Scientist: The target is the growth inhibitor PemK from Oleiphilus: MAAKIPEIGHVIKYSYLWWNEHRKGKSEGMKERPCSVLLNRKSEQGQTILFVLPITHTPPVDPESGIEIPAATKKRLGLDAERSWIITTEYNKFTWPGYDIRKLDNGLYSYGVLPEKLIKEIMKSVQTHARNRKASAVSRDD
The starting binder is: QPFVKYEYDGKTYTYRIVSVELDGKILRMTFEDENGKKYTVSVYATDEFIQEVFPGADLSKEYSSEELVKKFAESNVPVIFLPFLDDDQ

Co-folded model of the target and the binder:
């Protein structure tokens, strides 16, 4: 049975490959981290590609490169208590279900959904970076 | 709907918008490339998208897919989605 595809705004556990690591020739992420589902693309054949943003404890050097996740949201999703940012200047993309997604301890793929306001802020930030040509993509297929 | 050329980051992309749906809070846009291949991109709709495409829109109203396609094709919003259609990145 196929697992349910995480919807837009859900947070998943994912072996994210940073753009700088990819540029240096790495083909696998160093660790698993929470990632937000930004958007999906679906083909006529029913293949779904997910685009995911990394969540990090490292504050972005440029404040416009990330959005802090409120502590209450982190608690509700069962994430750790450290401050976290969703980075909006790069993403990984993969064909669902992909090799890099990880099941949570409860057998599900999603920690839950981000608040609507935050989902909108993320999409607005991504739009800005796309218009300014400041977004970097890493494909995780193959 | 005719194919339209989009200029993005020094590249020319040629797509036509086949359909646009606003399903609750999800915006679904289906693009067709010159080879007839179709892609549907789904995003969370933002107020910025709606106001850019549809200034003064009453979001309590239903709009047909044909009306939305026309409005989106007349706007610059589809350019934002071109990176997500490009398999060569």
């Amino acid at each position: 049975m196929a697992a349910k595809i995480p919807e837009i705004g859900h947070v998943i556990k994912y072996s994210y490959l940073w753009w700088n690591e990819h540029r240096k020739g790495k083909s696998e992420g160093m660790k698993e981290r929470p990632c937000s589902v930004l958007l999906n693309r679906k083909s006529e054949q029913g293949q779904t590609i997910l685009f995911v943003l990394p969540i990090t404890h490292t504050p972005p050097v440029d404040p416009e490169s990330g959005i802090e996740i409120p502590a209450a949201t982190k608690k509700r999703l069962g994430l750790d208590a450290e401050r976290s940012w969703i980075i909006t200047t790069e993403y990984n993309k993969f064909t669902w279900p992909g090799y890099d997604i990880r099941k949570l301890d409860n057998g599900l793929y999603s920690y839950g959904v981000l608040p609507e306001k935050l989902i909108k802020e993320i999409m607005k930030s991504v739009q800005t970076h796309a218009r300014n040509r400041k977004a970097s993509a890493v494909s995780r297929d193959d | 709907q005719p194919f339209v050329k989009y200029e993005y980051d020094g590249k020319t992309y040629t797509y036509r918008i086949v359909s646009v749906e606003l399903d609750g809070k999800i915006l679904r846009m289906t693009f067709e490339d010159e080879n007839g291949k179709k892609y549907t991109v789904s995003v969370y709709a933002t107020d910025e998208f709606i106001q850019e495409v549809f200034p003064g829109a009453d979001l309590s109203k239903e709009y047909s897919s044909e009306e939305l396609v026309k409005k989106f094709a007349e706007s610059n919003v589809p350019v934002i989605f071109l990176p997500f259609l490009d398999d060569d990145q």
All structures and outcomes here are computed predictions, not measurements.

What happens with V to A at position 43 and D to Q at position 47?

Colleague: Predicted binding stays about the same. In binder strand 4, the smaller A43 keeps the target's L39 but loses M123. In helix 1, neutral Q47 gives up a salt bridge to the target's K120. Both contacts seem dispensable, and the start remains the best design so far.

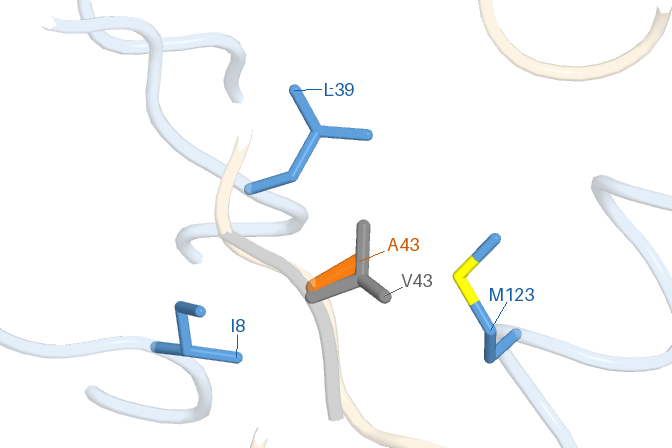
V to A at position 43 near the target's I8, L39 and M123, with the old side chain gray, the new orange and target residues blue. These views use one predicted model apiece and draw its polar contacts as dashes; the text counts only contacts that most of the models share.

Scientist: And E to Y at position 52, in helix 1?

Colleague: It makes little difference to predicted binding and is not kept. E52 forms a salt bridge with the target's R131, while tyrosine finds no lasting partner. A new contact between binder I26 and target I8 may help compensate.

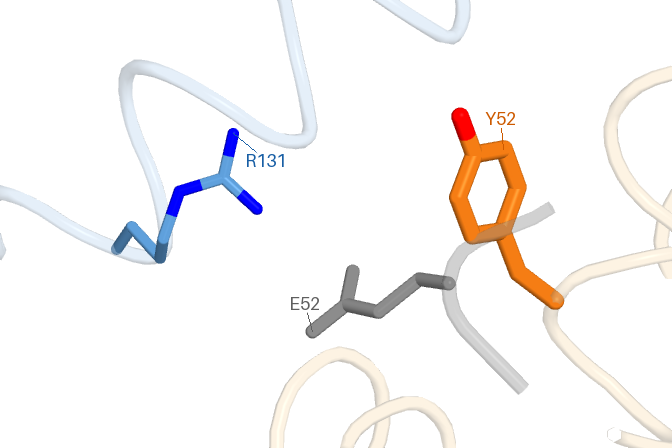
E to Y at position 52, with the target's R131.

Scientist: What about Y to L at position 8 with I to L at position 80?

Colleague: The expected strength is essentially unchanged, so the start stays. In strand 1, leucine loses Y8's hydrogen bond to the target's A130 backbone and its packing against A130 and R133. In helix 3, L80 still meets the target's Q127 and R131, and neighboring F81 gains contacts, perhaps offsetting the loss.

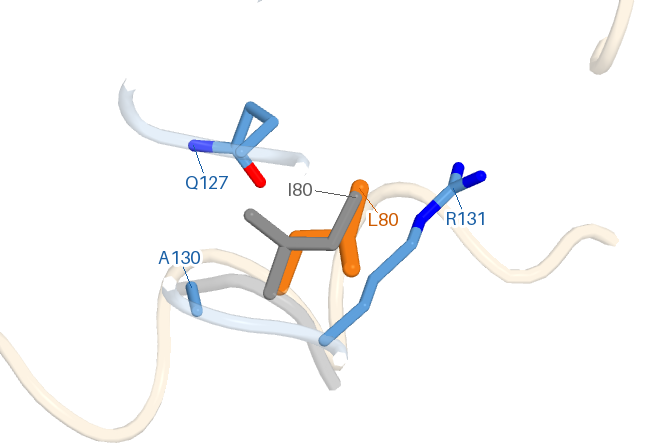
I to L at position 80, with the target's Q127, A130 and R131.

Scientist: How does Y to D at position 39, in strand 4, fare?

Colleague: It is predicted to improve binding and becomes the best design so far. Tyrosine only rests against the target's R41. Aspartate keeps that contact and adds a salt bridge, which probably explains the gain, even though the binder's positive K37 now lies near that arginine.

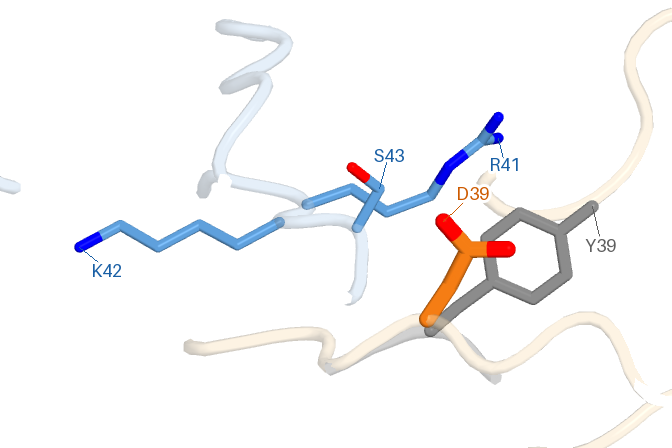
Y to D at position 39, with the target's R41, K42 and S43.

Scientist: Building on that, V to F at position 43?

Colleague: Predicted binding holds level, and valine stays. The ring meets the same target residues, L39 and M123, while binder F49 loses M123. Extra hydrophobic bulk apparently adds little here.

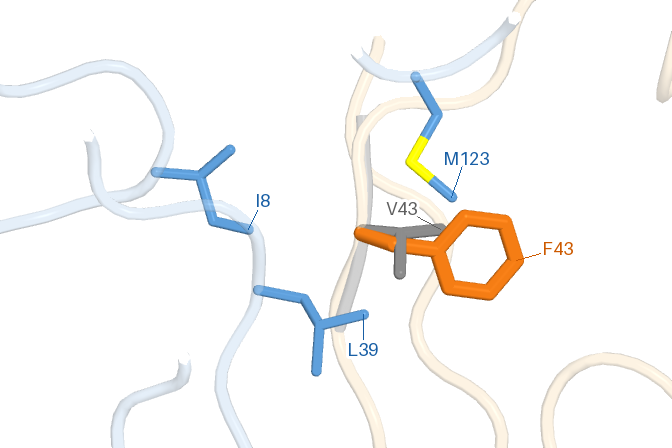
V to F at position 43, with the target's I8, L39 and M123.

Scientist: What of Y to V at position 15 and Y to F at position 44?

Colleague: The pair is a comparable predicted binder and is not adopted. Position 15, in strand 2, has no regular target contact either way. In strand 4, F44 loses tyrosine's hydrogen bond to the target's E116 and its contact with I8, but still lies against E116, I119 and K120.

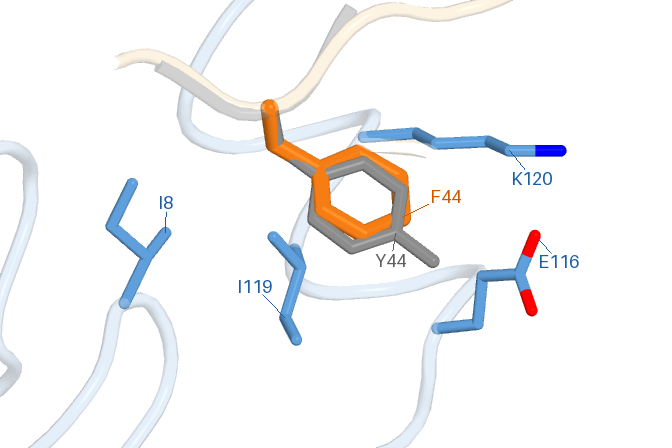
Y to F at position 44, with the target's I8, E116, I119 and K120.

Scientist: And Y to F at position 44 alone?

Colleague: Again, predicted binding hardly moves, and tyrosine stays. The same contacts go and the same packing remains, suggesting that the ring matters more than its hydroxyl.

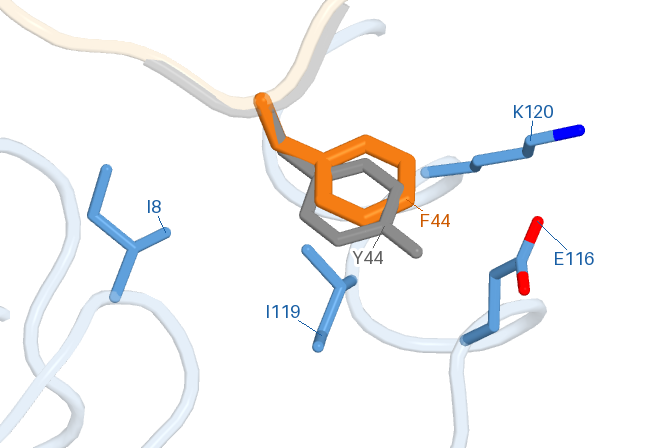
The single change of Y to F at position 44, with the target's I8, E116, I119 and K120.

Scientist: What do K to H at position 25 and D to E at position 39 do?

Colleague: Together they are predicted to strengthen binding, giving a new best design so far. The longer E39 keeps the salt bridge to the target's R41 and also reaches S43. H25, in a loop, only grazes the target's E116, where lysine formed a salt bridge. Binder D87 also gains a salt bridge to the target's K93. Glutamate's reach may help, but neither change is tested alone.

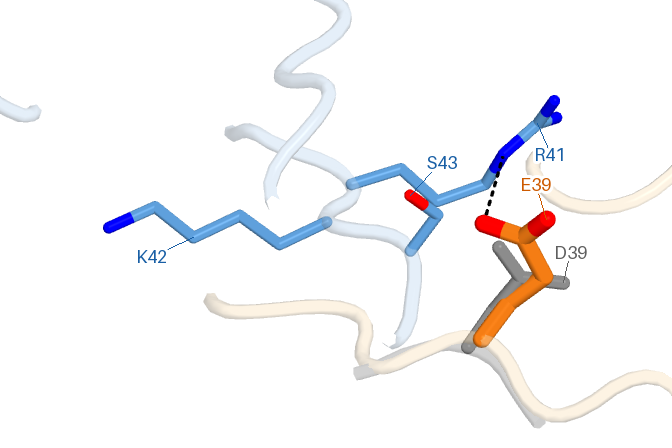
D to E at position 39, with the target's R41, K42 and S43.

Scientist: From there, I to V at position 26 and E to H at position 52?

Colleague: That is a poorer predicted binder, so it is dropped. V26, in strand 3, loses a faint contact with the target's I8, and H52 loses the salt bridge to R131. Tyrosine at 52 lost that bridge without cost earlier, so the contacts don't settle the cause.

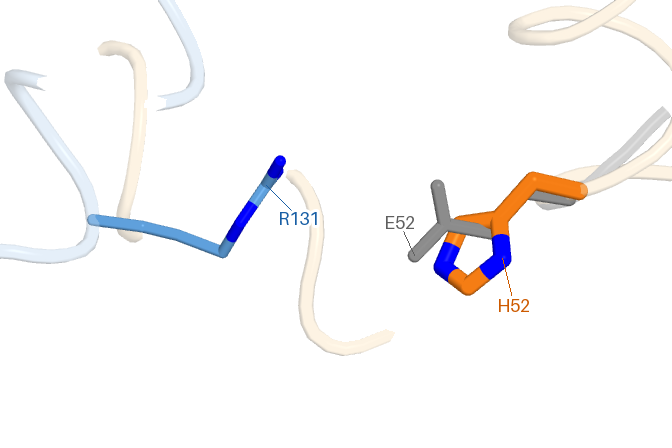
E to H at position 52, with the target's R131.

Scientist: How about Y to D at position 44?

Colleague: It is predicted to weaken binding sharply and is set aside. Aspartate loses the ring's contacts with the target's E116, I119 and K120, and the binder settles differently. Since phenylalanine is tolerated, the likely problems are lost packing and a negative charge near E116.

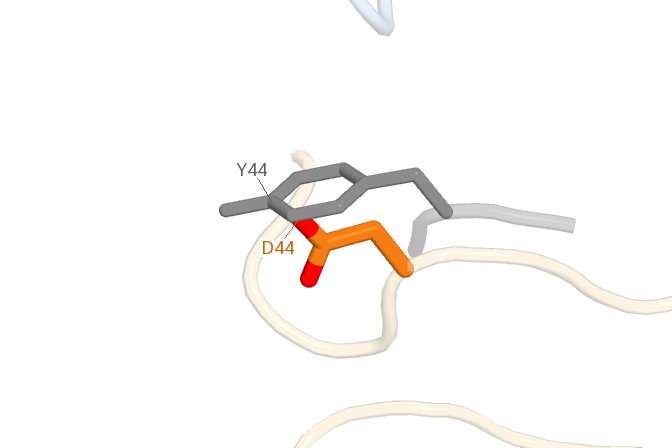
Y to D at position 44, with the old binder overlaid on the new pose and no target residue near enough to draw.

Scientist: And Y to E at position 8 with E to Y at position 39?

Colleague: This design is expected to be a weaker binder and is not kept. E8 loses tyrosine's hold on the target's A130 and R133. Y39 still touches the target's R41 but loses the salt bridge and S43. That fits the earlier preference for an acid at 39, though either change could contribute.

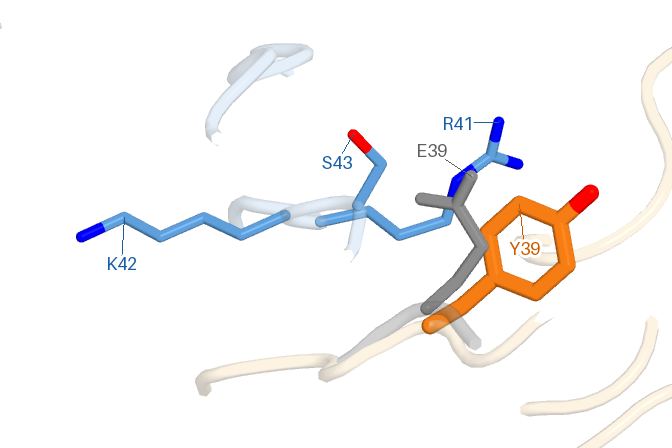
E to Y at position 39, with the target's R41, K42 and S43.

Scientist: What comes of F to M at position 84 and D to L at position 86?

Colleague: They are predicted to impair binding severely, and both are dropped. F84, in helix 3, nestles against the target's L39, F51 and Y91, with its backbone hydrogen-bonded to R41. Flexible methionine keeps only Y91 of these and picks up V126. In the adjoining loop, L86 loses a backbone hydrogen bond to the target's K93, and binder D87 loses its salt bridges. The whole segment seems less well seated.

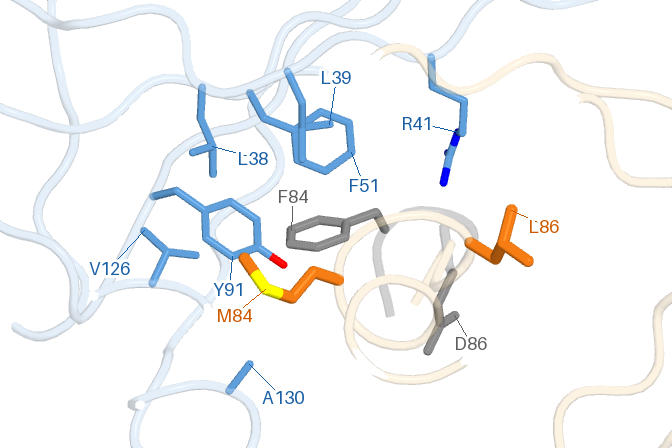
F to M at position 84 and D to L at position 86, with target residues including L39, R41, F51, Y91 and V126.

Scientist: What about V to F at position 41 and E to V at position 52?

Colleague: The result is a poorer predicted binder, also discarded. In strand 4, F41 presses against the target's L39 and R41, which valine only brushes, while V52 loses the bridge to R131. Added packing does not ensure a gain, and the responsible change is unclear.

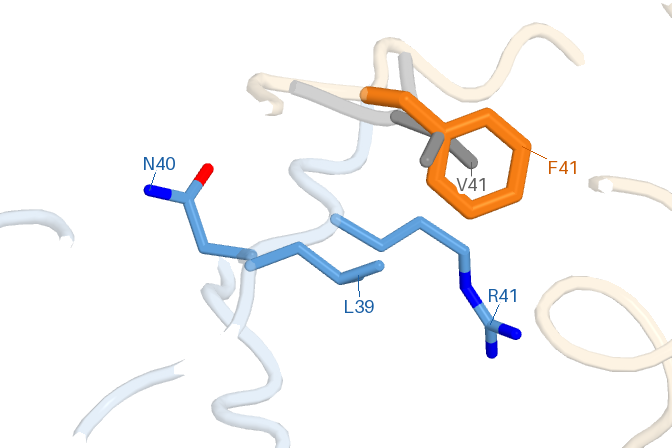
V to F at position 41, with the target's L39, N40 and R41.

Scientist: And D to N at position 9 with Y to F at position 44?

Colleague: These are predicted to weaken binding, so neither stays. N9, in a loop, still touches the target's R133 but lacks a complementary charge. F44 again loses the hydrogen bond to E116. Its earlier neutrality points toward position 9, although that was in a different background.

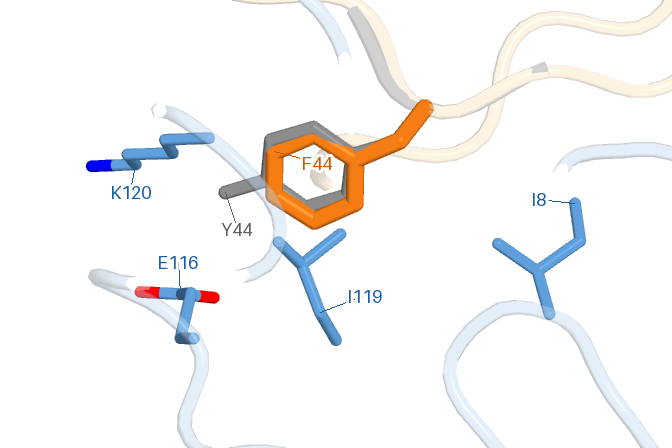
Y to F at position 44, with the target's I8, E116, I119 and K120.

Scientist: How does F to G at position 84 fare?

Colleague: It is expected to be a far weaker binder, and phenylalanine stays. Glycine has no side chain to cover the target's L39, F51 and Y91, and may loosen the helix. The binder moves, losing contacts at positions 8, 9 and 39 too. This single change suggests that F84 is an anchor.

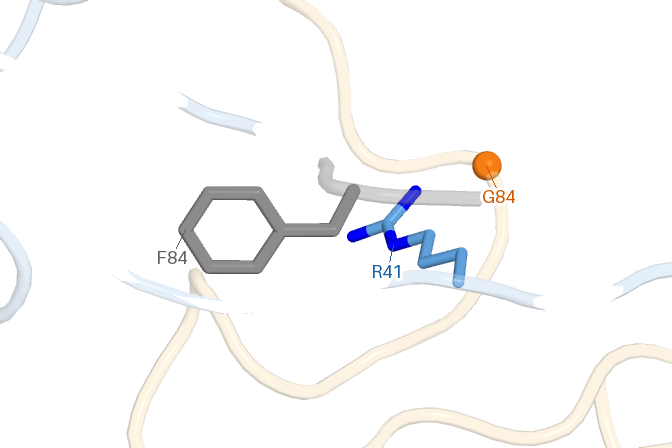
F to G at position 84 beside the target's R41, with the old binder overlaid on the new pose.

Scientist: What about G to S at position 36 and L to A at position 85?

Colleague: The pair is predicted to impair binding greatly and is dropped. Position 36, in strand 4, only skims the target's E44 either way. In helix 3, A85 loses leucine's packing and backbone hydrogen bond with the target's R41, and the binder repositions. Leucine may brace this region, though replacing glycine could also strain the backbone.

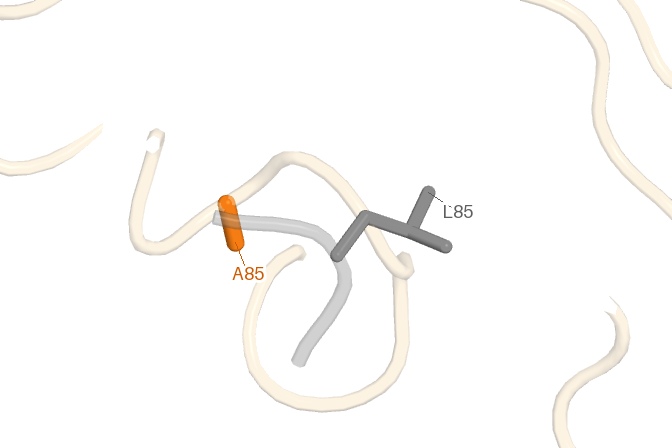
L to A at position 85, with the old binder overlaid on the new pose and no target residue near enough to draw.

Scientist: Which design is best overall?

Colleague: The one with K to H at position 25 and Y to E at position 39, a better predicted binder than the start, with a confidently modelled interface.
Its sequence is: QPFVKYEYDGKTYTYRIVSVELDGHILRMTFEDENGKKETVSVYATDEFIQEVFPGADLSKEYSSEELVKKFAESNVPVIFLPFLDDDQ

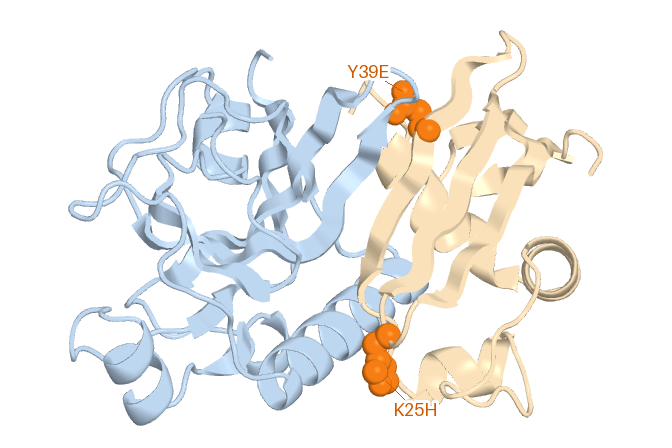
The final complex, with the target pale blue, the binder pale orange and side chains differing from the start as orange spheres.

Scientist: So what does this target want from a binder?

Colleague: The predictions favor an acid at binder position 39, facing the target's R41, and two aromatic anchors: F84 against the target's L39, F51 and Y91, and Y or F at 44 against E116, I119 and K120. These flank a strand pairing, where binder T40 and S42 form backbone hydrogen bonds with target K42 and N40. Less certainly, since the evidence comes from paired changes, they favor keeping binder L85, D86 and D9. Position 43 tolerates small or large hydrophobic side chains. They argue against an acid at 44, removing the ring at 84, or disturbing the following segment, where binder D87 pairs with the target's R41 and K93.